The binder, a nanobody, covers a mostly helical surface of a Bacillota catalase, where nonpolar and charged side chains lie beside a proline-containing loop. Structures and effects on binding are all computed, not measured.

Target, possibly a single domain: MLKKLFGHLRTITKHRHMVMSLCRKAGIGWQGLRHDLSKYSYTELKTGVKFYTGDRSPNSAERAQKGFSEAWMHHKGRNKHHYEYWYDLSKNTGGYAPVPMPVNYLLESFCDRIAACKVYQKDKYTDASPYKYFIEKHDGDAMHPESAALLSRWLLLLADRGEKAALKQIRGEYKAYKKEKKTAEKKLRRNQEN

Starting binder: QVQLQESGGGLVQAGGSLRLSCAASGNIFILSRMGWYRQAPGKEREFVAGILGGLTKYADSVKGRFTISRDNAKNTVYLQMNSLKPEDTAVYYCAAERYNLGLQYWGQGTQVTVSS

Numbering is sequential along each chain, not by an antibody scheme. Edits are always to the binder, and their contact partners belong to the target. Each variant is built on the incumbent, the best design so far.

## Variant 1

Predicted annotation for Arg33→Glu with Tyr99→Trp: strongly affinity-reducing. The variant has no reliable pose. In the incumbent, CDR3's Tyr99 lies against Pro100, Val103, Glu146 and Leu150 and hydrogen-bonds to Ser147 and the Met101 backbone. Tryptophan is bulkier and lacks the hydroxyl. In CDR1, Arg33 grazes Glu146, which a glutamate might repel.

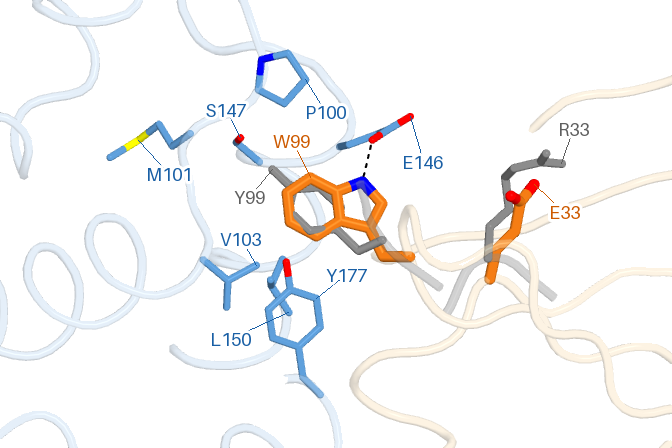
Tyr99→Trp and Arg33→Glu near target Val103, Glu146, Ser147 and Leu150, with old side chains gray, new ones orange and target residues blue. Dashes in these pictures mark polar contacts in a single prediction; a bond that most other predictions lack is treated as absent in the text.

## Variant 2

Versus the incumbent, the Gly53→Ala, Tyr105→Asn variant is predicted to be the stronger binder. Gly53 in CDR2 has no stable contact, whereas alanine's methyl meets Ala149, Leu150 and Arg153. That packing plausibly outweighs the hydrogen bond to Glu180 lost at CDR3 position 105. Both edits carry forward.

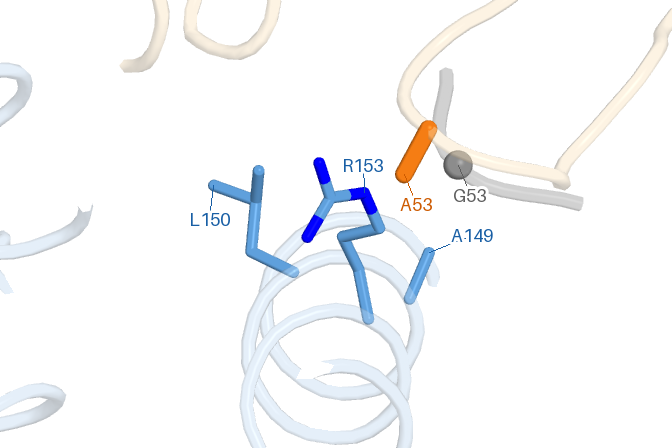
Gly53→Ala beside target Ala149, Leu150 and Arg153.

## Variant 3

The Asn27→Leu, Leu52→Gly variant loses much of its predicted affinity. Its placement is uncertain. Asn27 in CDR1 only brushes Glu173 and Ala176, but Leu52 in CDR2 rests on Glu146 and Leu150. Glycine removes that nonpolar cover and may loosen the loop.

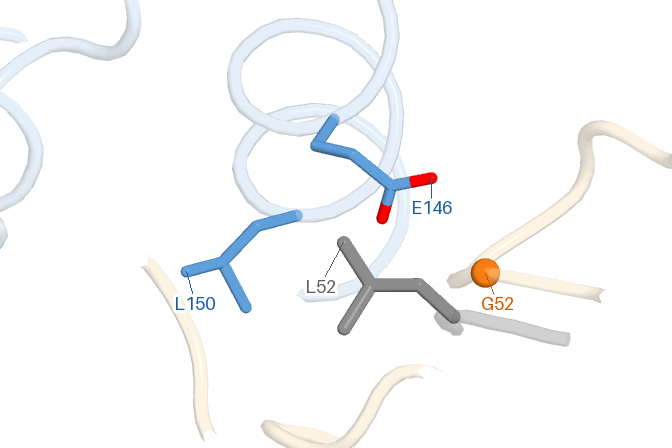
Leu52→Gly beside target Glu146 and Leu150.

## Variant 4

For Arg33→His with Leu101→Trp, computed affinity falls sharply. No dependable pose emerges. The incumbent's Arg33 now forms a salt bridge with Glu146, which a shorter, mostly neutral histidine is unlikely to keep. Leu101 in CDR3 fits against Tyr177, Glu180 and Lys181, where tryptophan may be too large.

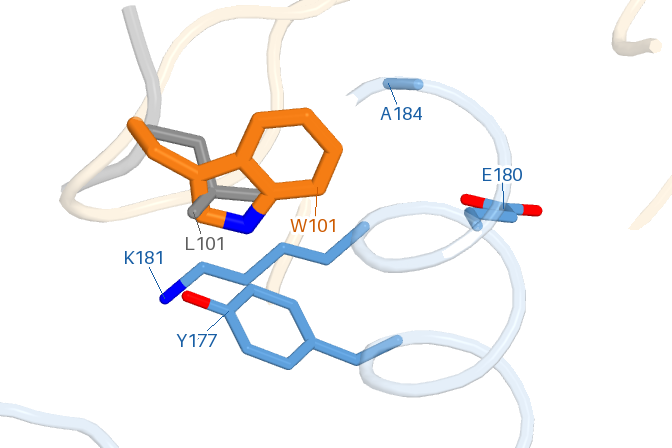
Leu101→Trp near target Tyr177, Glu180, Lys181 and Ala184.

## Variant 5

Predicted annotation for Tyr99→Phe with Leu101→Pro: strongly affinity-reducing. The binding geometry is unresolved. Phenylalanine keeps the ring but drops the hydroxyl available for bonding near Ser147 and Met101. Proline replaces the leucine lying on Tyr177 and constrains the CDR3 backbone. Either could be responsible.

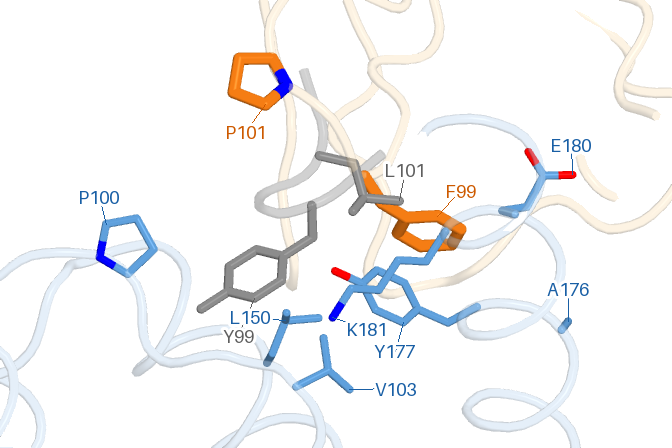
Tyr99→Phe and Leu101→Pro, laid onto the earlier design's pose, near target Val103, Leu150, Tyr177 and Lys181.

## Variant 6

Against the incumbent, the Ile28→Asn, Ile30→Leu variant is expected to bind more strongly. In CDR1, Asn28 keeps isoleucine's contact with Ala176 and turns packing against Glu180 into a hydrogen bond. Leu30 still touches Arg153 and Glu173 and adds a hydrogen bond from its backbone to Arg153. Both new bonds may help satisfy this charged patch, and both edits are kept.

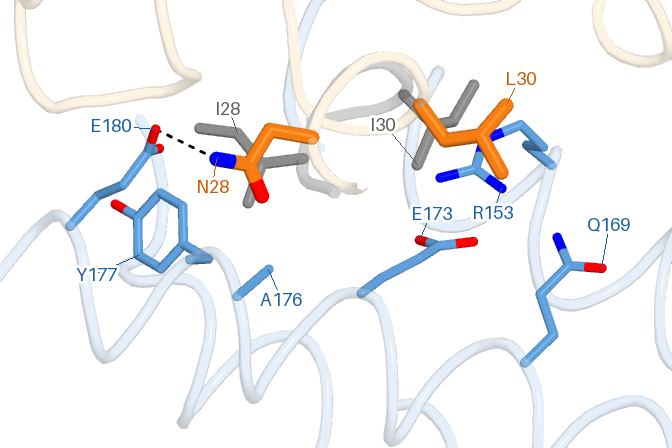
Ile30→Leu and Ile28→Asn near target Arg153, Glu173, Ala176 and Glu180.

## Variant 7

The Arg98→Phe, Asn105→Tyr variant gains predicted affinity. CDR3 position 98 gives up its salt bridge to Glu180 but now packs against Tyr177 as well as Glu180. Where Asn105 had no lasting contact, the restored tyrosine leans on Glu180 and hydrogen-bonds to it. Binder Asn27 also gains a bond to Glu180, so neutral donors and aromatic packing seem able to replace the charge pair. This becomes the incumbent.

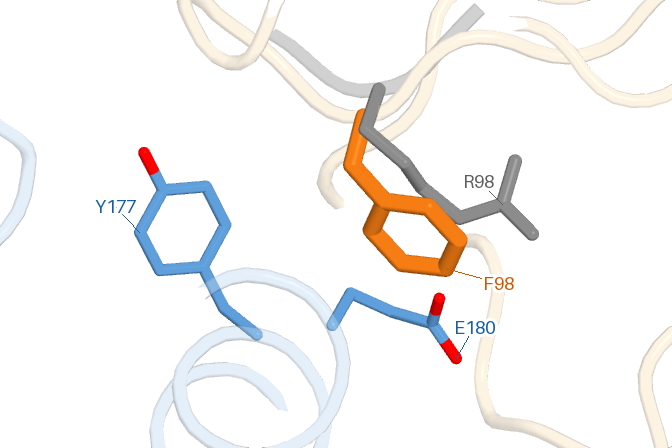
Arg98→Phe beside target Tyr177 and Glu180.

## Variant 8

With Leu31→His and Asn100→Ser, modelled affinity drops steeply. The variant cannot be placed with confidence. Leu31 in CDR1 sits among Leu150, Trp154, Glu173 and Tyr177, a largely hydrophobic site that probably suits polar histidine poorly. Serine also shortens the CDR3 side chain that touches target Pro100.

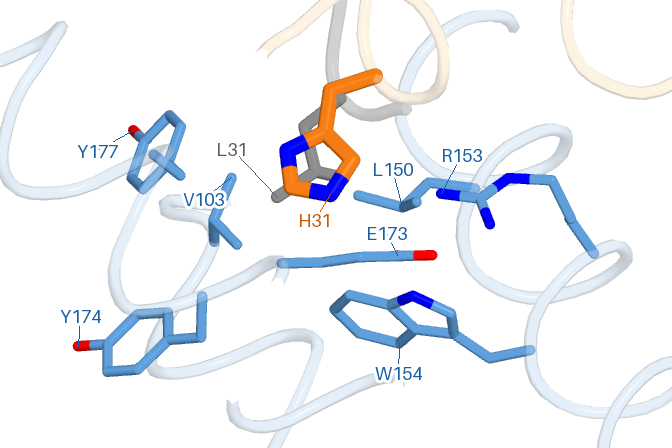
Leu31→His among target Leu150, Trp154, Glu173 and Tyr177.

## Variant 9

Predicted annotation for Asn100→His with Tyr105→Met: strongly affinity-reducing. His100 reaches further than asparagine, touching Pro100, Met101 and Pro102 and hydrogen-bonding to the Pro100 backbone. Met105, however, loses tyrosine's hold on Glu180, and binder Leu103 leaves Lys187. These losses may contribute, though an earlier variant advanced without Tyr105, so the contacts do not fully explain the drop.

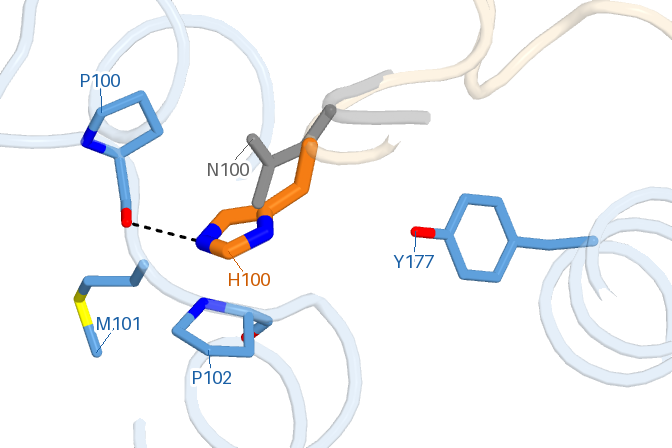
Asn100→His beside target Pro100, Met101 and Pro102.

## Variant 10

Relative to the incumbent, the Leu52→Ser, Asn100→Pro variant is predicted to be much the weaker binder. Ser52 trades packing on Glu146 and Leu150 for a hydrogen bond to Glu146, while the new proline still touches target Pro100. The binder shifts, breaking the bonds from Asn27 to Glu180 and from Leu30 to Arg153. Lost bulk or a stiffened CDR3 could cause the move.

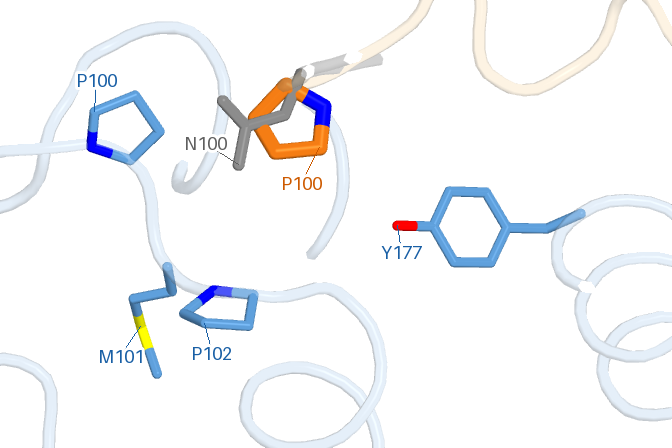
Asn100→Pro near target Pro100, Met101, Pro102 and Tyr177.

## Variant 11

The Leu30→Gln, Asn100→Ile variant loses predicted affinity by a wide margin. It yields no trustworthy pose. The incumbent's Leu30 lies along Gln169 and Glu173, and glutamine makes that contact more polar. Isoleucine puts a branched, nonpolar group beside target Pro100, where it may crowd the loop.

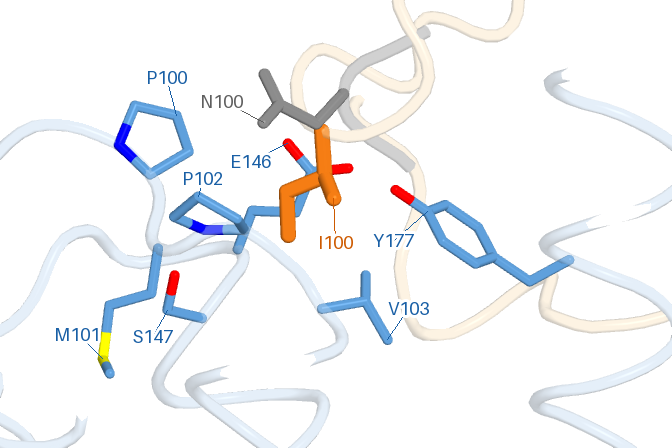
Asn100→Ile near target Pro100, Met101, Pro102 and Val103.

## Variant 12

For the reversions Asn28→Ile and Ala53→Gly, expected affinity falls far below the incumbent's. Asn28, by now resting on Glu173, gives way to an isoleucine on Ala176 and Glu180, and binder Asn27 loses its Glu180 bond. Gly53 gives up the contacts with Ala149, Leu150 and Arg153. This supports the earlier gains at these positions without separating them.

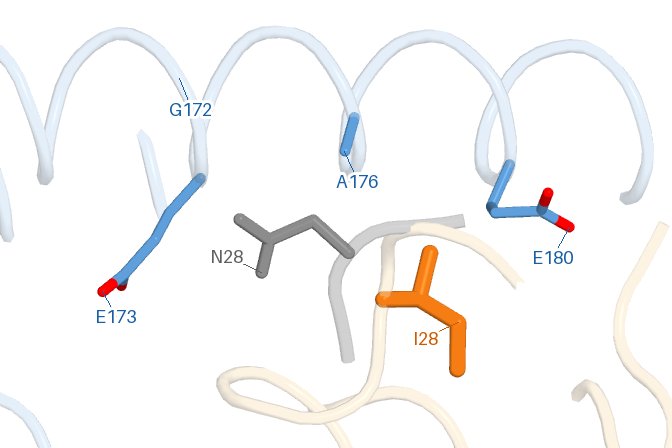
Asn28→Ile near target Gly172, Glu173, Ala176 and Glu180.

## Variant 13

Predicted annotation for Leu30→Ser with Phe98→Tyr: affinity-reducing. Ser30 keeps the backbone bond to Arg153 and the Glu173 contact but no longer reaches Gln169. Tyr98 stays on Glu180 but leaves Tyr177, and binder Leu103 loses Lys187. Thinner packing is the likely cost.

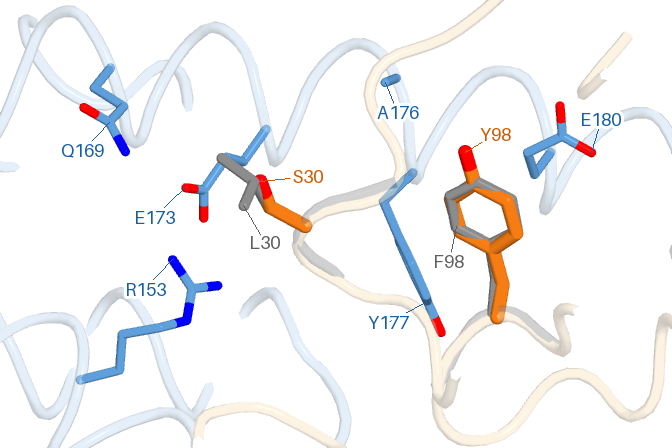
Leu30→Ser and Phe98→Tyr near target Arg153, Gln169, Tyr177 and Glu180.

## Variant 14

Versus the incumbent, the Leu101→Lys, Leu103→Met variant is computed to bind far more weakly. Its pose is in doubt. Lysine brings a positive charge to the site where Leu101 meets Tyr177 and Lys181, possibly repelling the latter. Methionine substitutes a more flexible chain for the CDR3 leucine covering Thr183, Ala184 and Lys187.

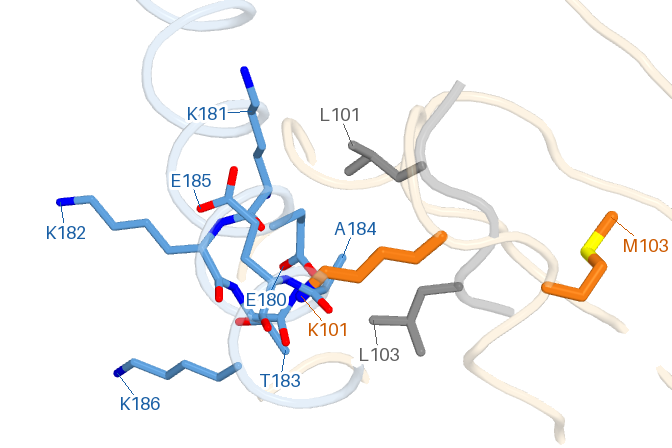
Leu101→Lys and Leu103→Met, laid onto the earlier design's pose, near target Glu180, Lys181, Thr183 and Ala184.

## Variant 15

The Leu103→Gly, Tyr105→Leu variant gives up a great deal of modelled affinity. Neither new residue holds a contact, so this end of CDR3 releases Glu180, Thr183, Ala184 and Lys187. The binder repositions, and its Leu30 loses Arg153 while its Leu31 leaves Leu150. The two replaced side chains may together brace the binder against the helix.

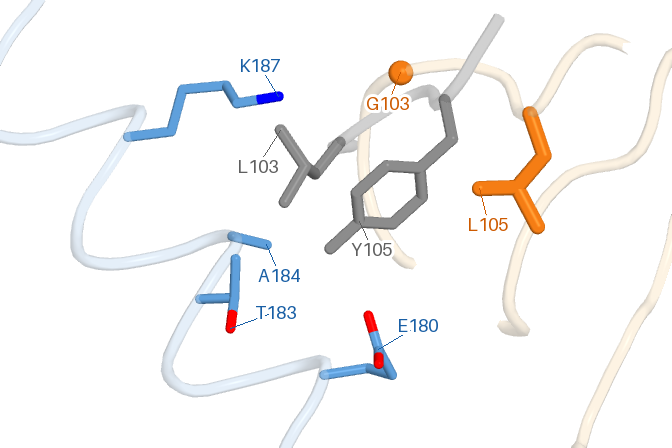
Leu103→Gly and Tyr105→Leu near target Glu180, Thr183, Ala184 and Lys187.

## Variant 16

With Leu31→Met and Tyr99→Trp, predicted affinity falls markedly. Met31 keeps leucine's partners and adds Val103. Trp99 retains the hydrogen bonds to Met101 and Tyr177 and reaches Leu106, but loses the Ser147 bond and the packing on Pro100 and Met101. Binder Leu52 and Ala53 both come off Leu150, suggesting that the larger residues push CDR2 away.

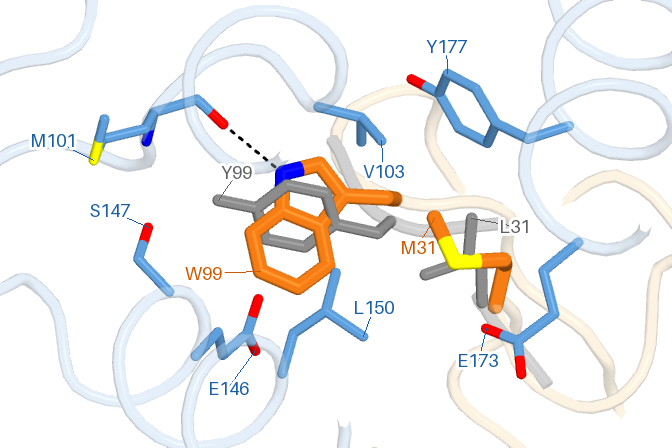
Tyr99→Trp and Leu31→Met among target Met101, Val103, Ser147, Leu150 and Tyr177.

## Variant 17

Predicted annotation for Phe98→Arg with Asn100→Asp: strongly affinity-reducing. Arg98 regains the Glu180 salt bridge but loses Tyr177, and Asp100 only skims the target loop where asparagine packed on Pro100. The bonds from binder Asn27 to Glu180 and Leu30 to Arg153 also go. The restored charge pair apparently cannot offset these losses.

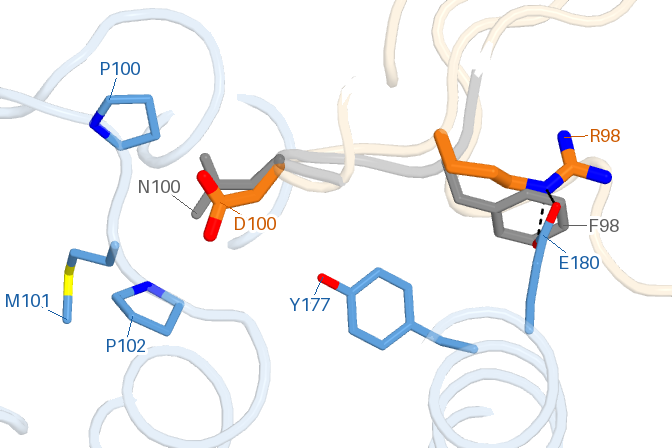
Asn100→Asp and Phe98→Arg near target Pro100, Met101, Tyr177 and Glu180.

## What this target wants

The best design is variant 7, which carries Ile28→Asn, Ile30→Leu, Gly53→Ala and Arg98→Phe. It has a confidently modelled interface and is predicted to bind far better than the start.

Final binder: QVQLQESGGGLVQAGGSLRLSCAASGNNFLLSRMGWYRQAPGKEREFVAGILAGLTKYADSVKGRFTISRDNAKNTVYLQMNSLKPEDTAVYYCAAEFYNLGLQYWGQGTQVTVSS

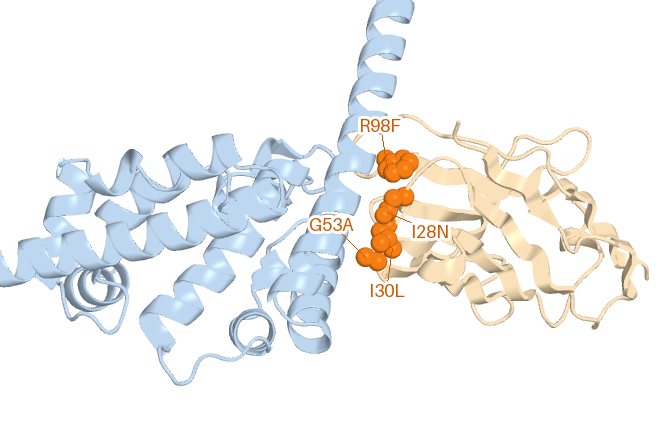
The whole final complex, with the target pale blue, the binder pale orange and side chains that differ from the start as orange spheres.

Because edits came in pairs, each position's preference is an inference. The predictions favor a core of binder Tyr99, bonded to target Ser147 and Met101, and binder Leu31, against target Leu150, Trp154 and Tyr177. Around it they favor nonpolar cover: Leu52 and Ala53 over target Leu150, Phe98 and Leu101 on target Tyr177, and Leu103 further along that helix.

At the charged rim, they favor neutral donors, binder Asn27 and Tyr105, for target Glu180, and binder Arg33 opposite target Glu146. Binder Asn28 and Leu30 suit the patch around target Glu173, with the Leu30 backbone bonding to target Arg153. Every variant that replaces binder Asn100 fares worse, although its contacts are modest.

The predictions argue against changing binder positions 31, 99 or 101 to bulkier, charged or more rigid residues, shrinking the leucines at 30, 52 or 103, and trading well-placed packing for a single hydrogen bond or salt bridge.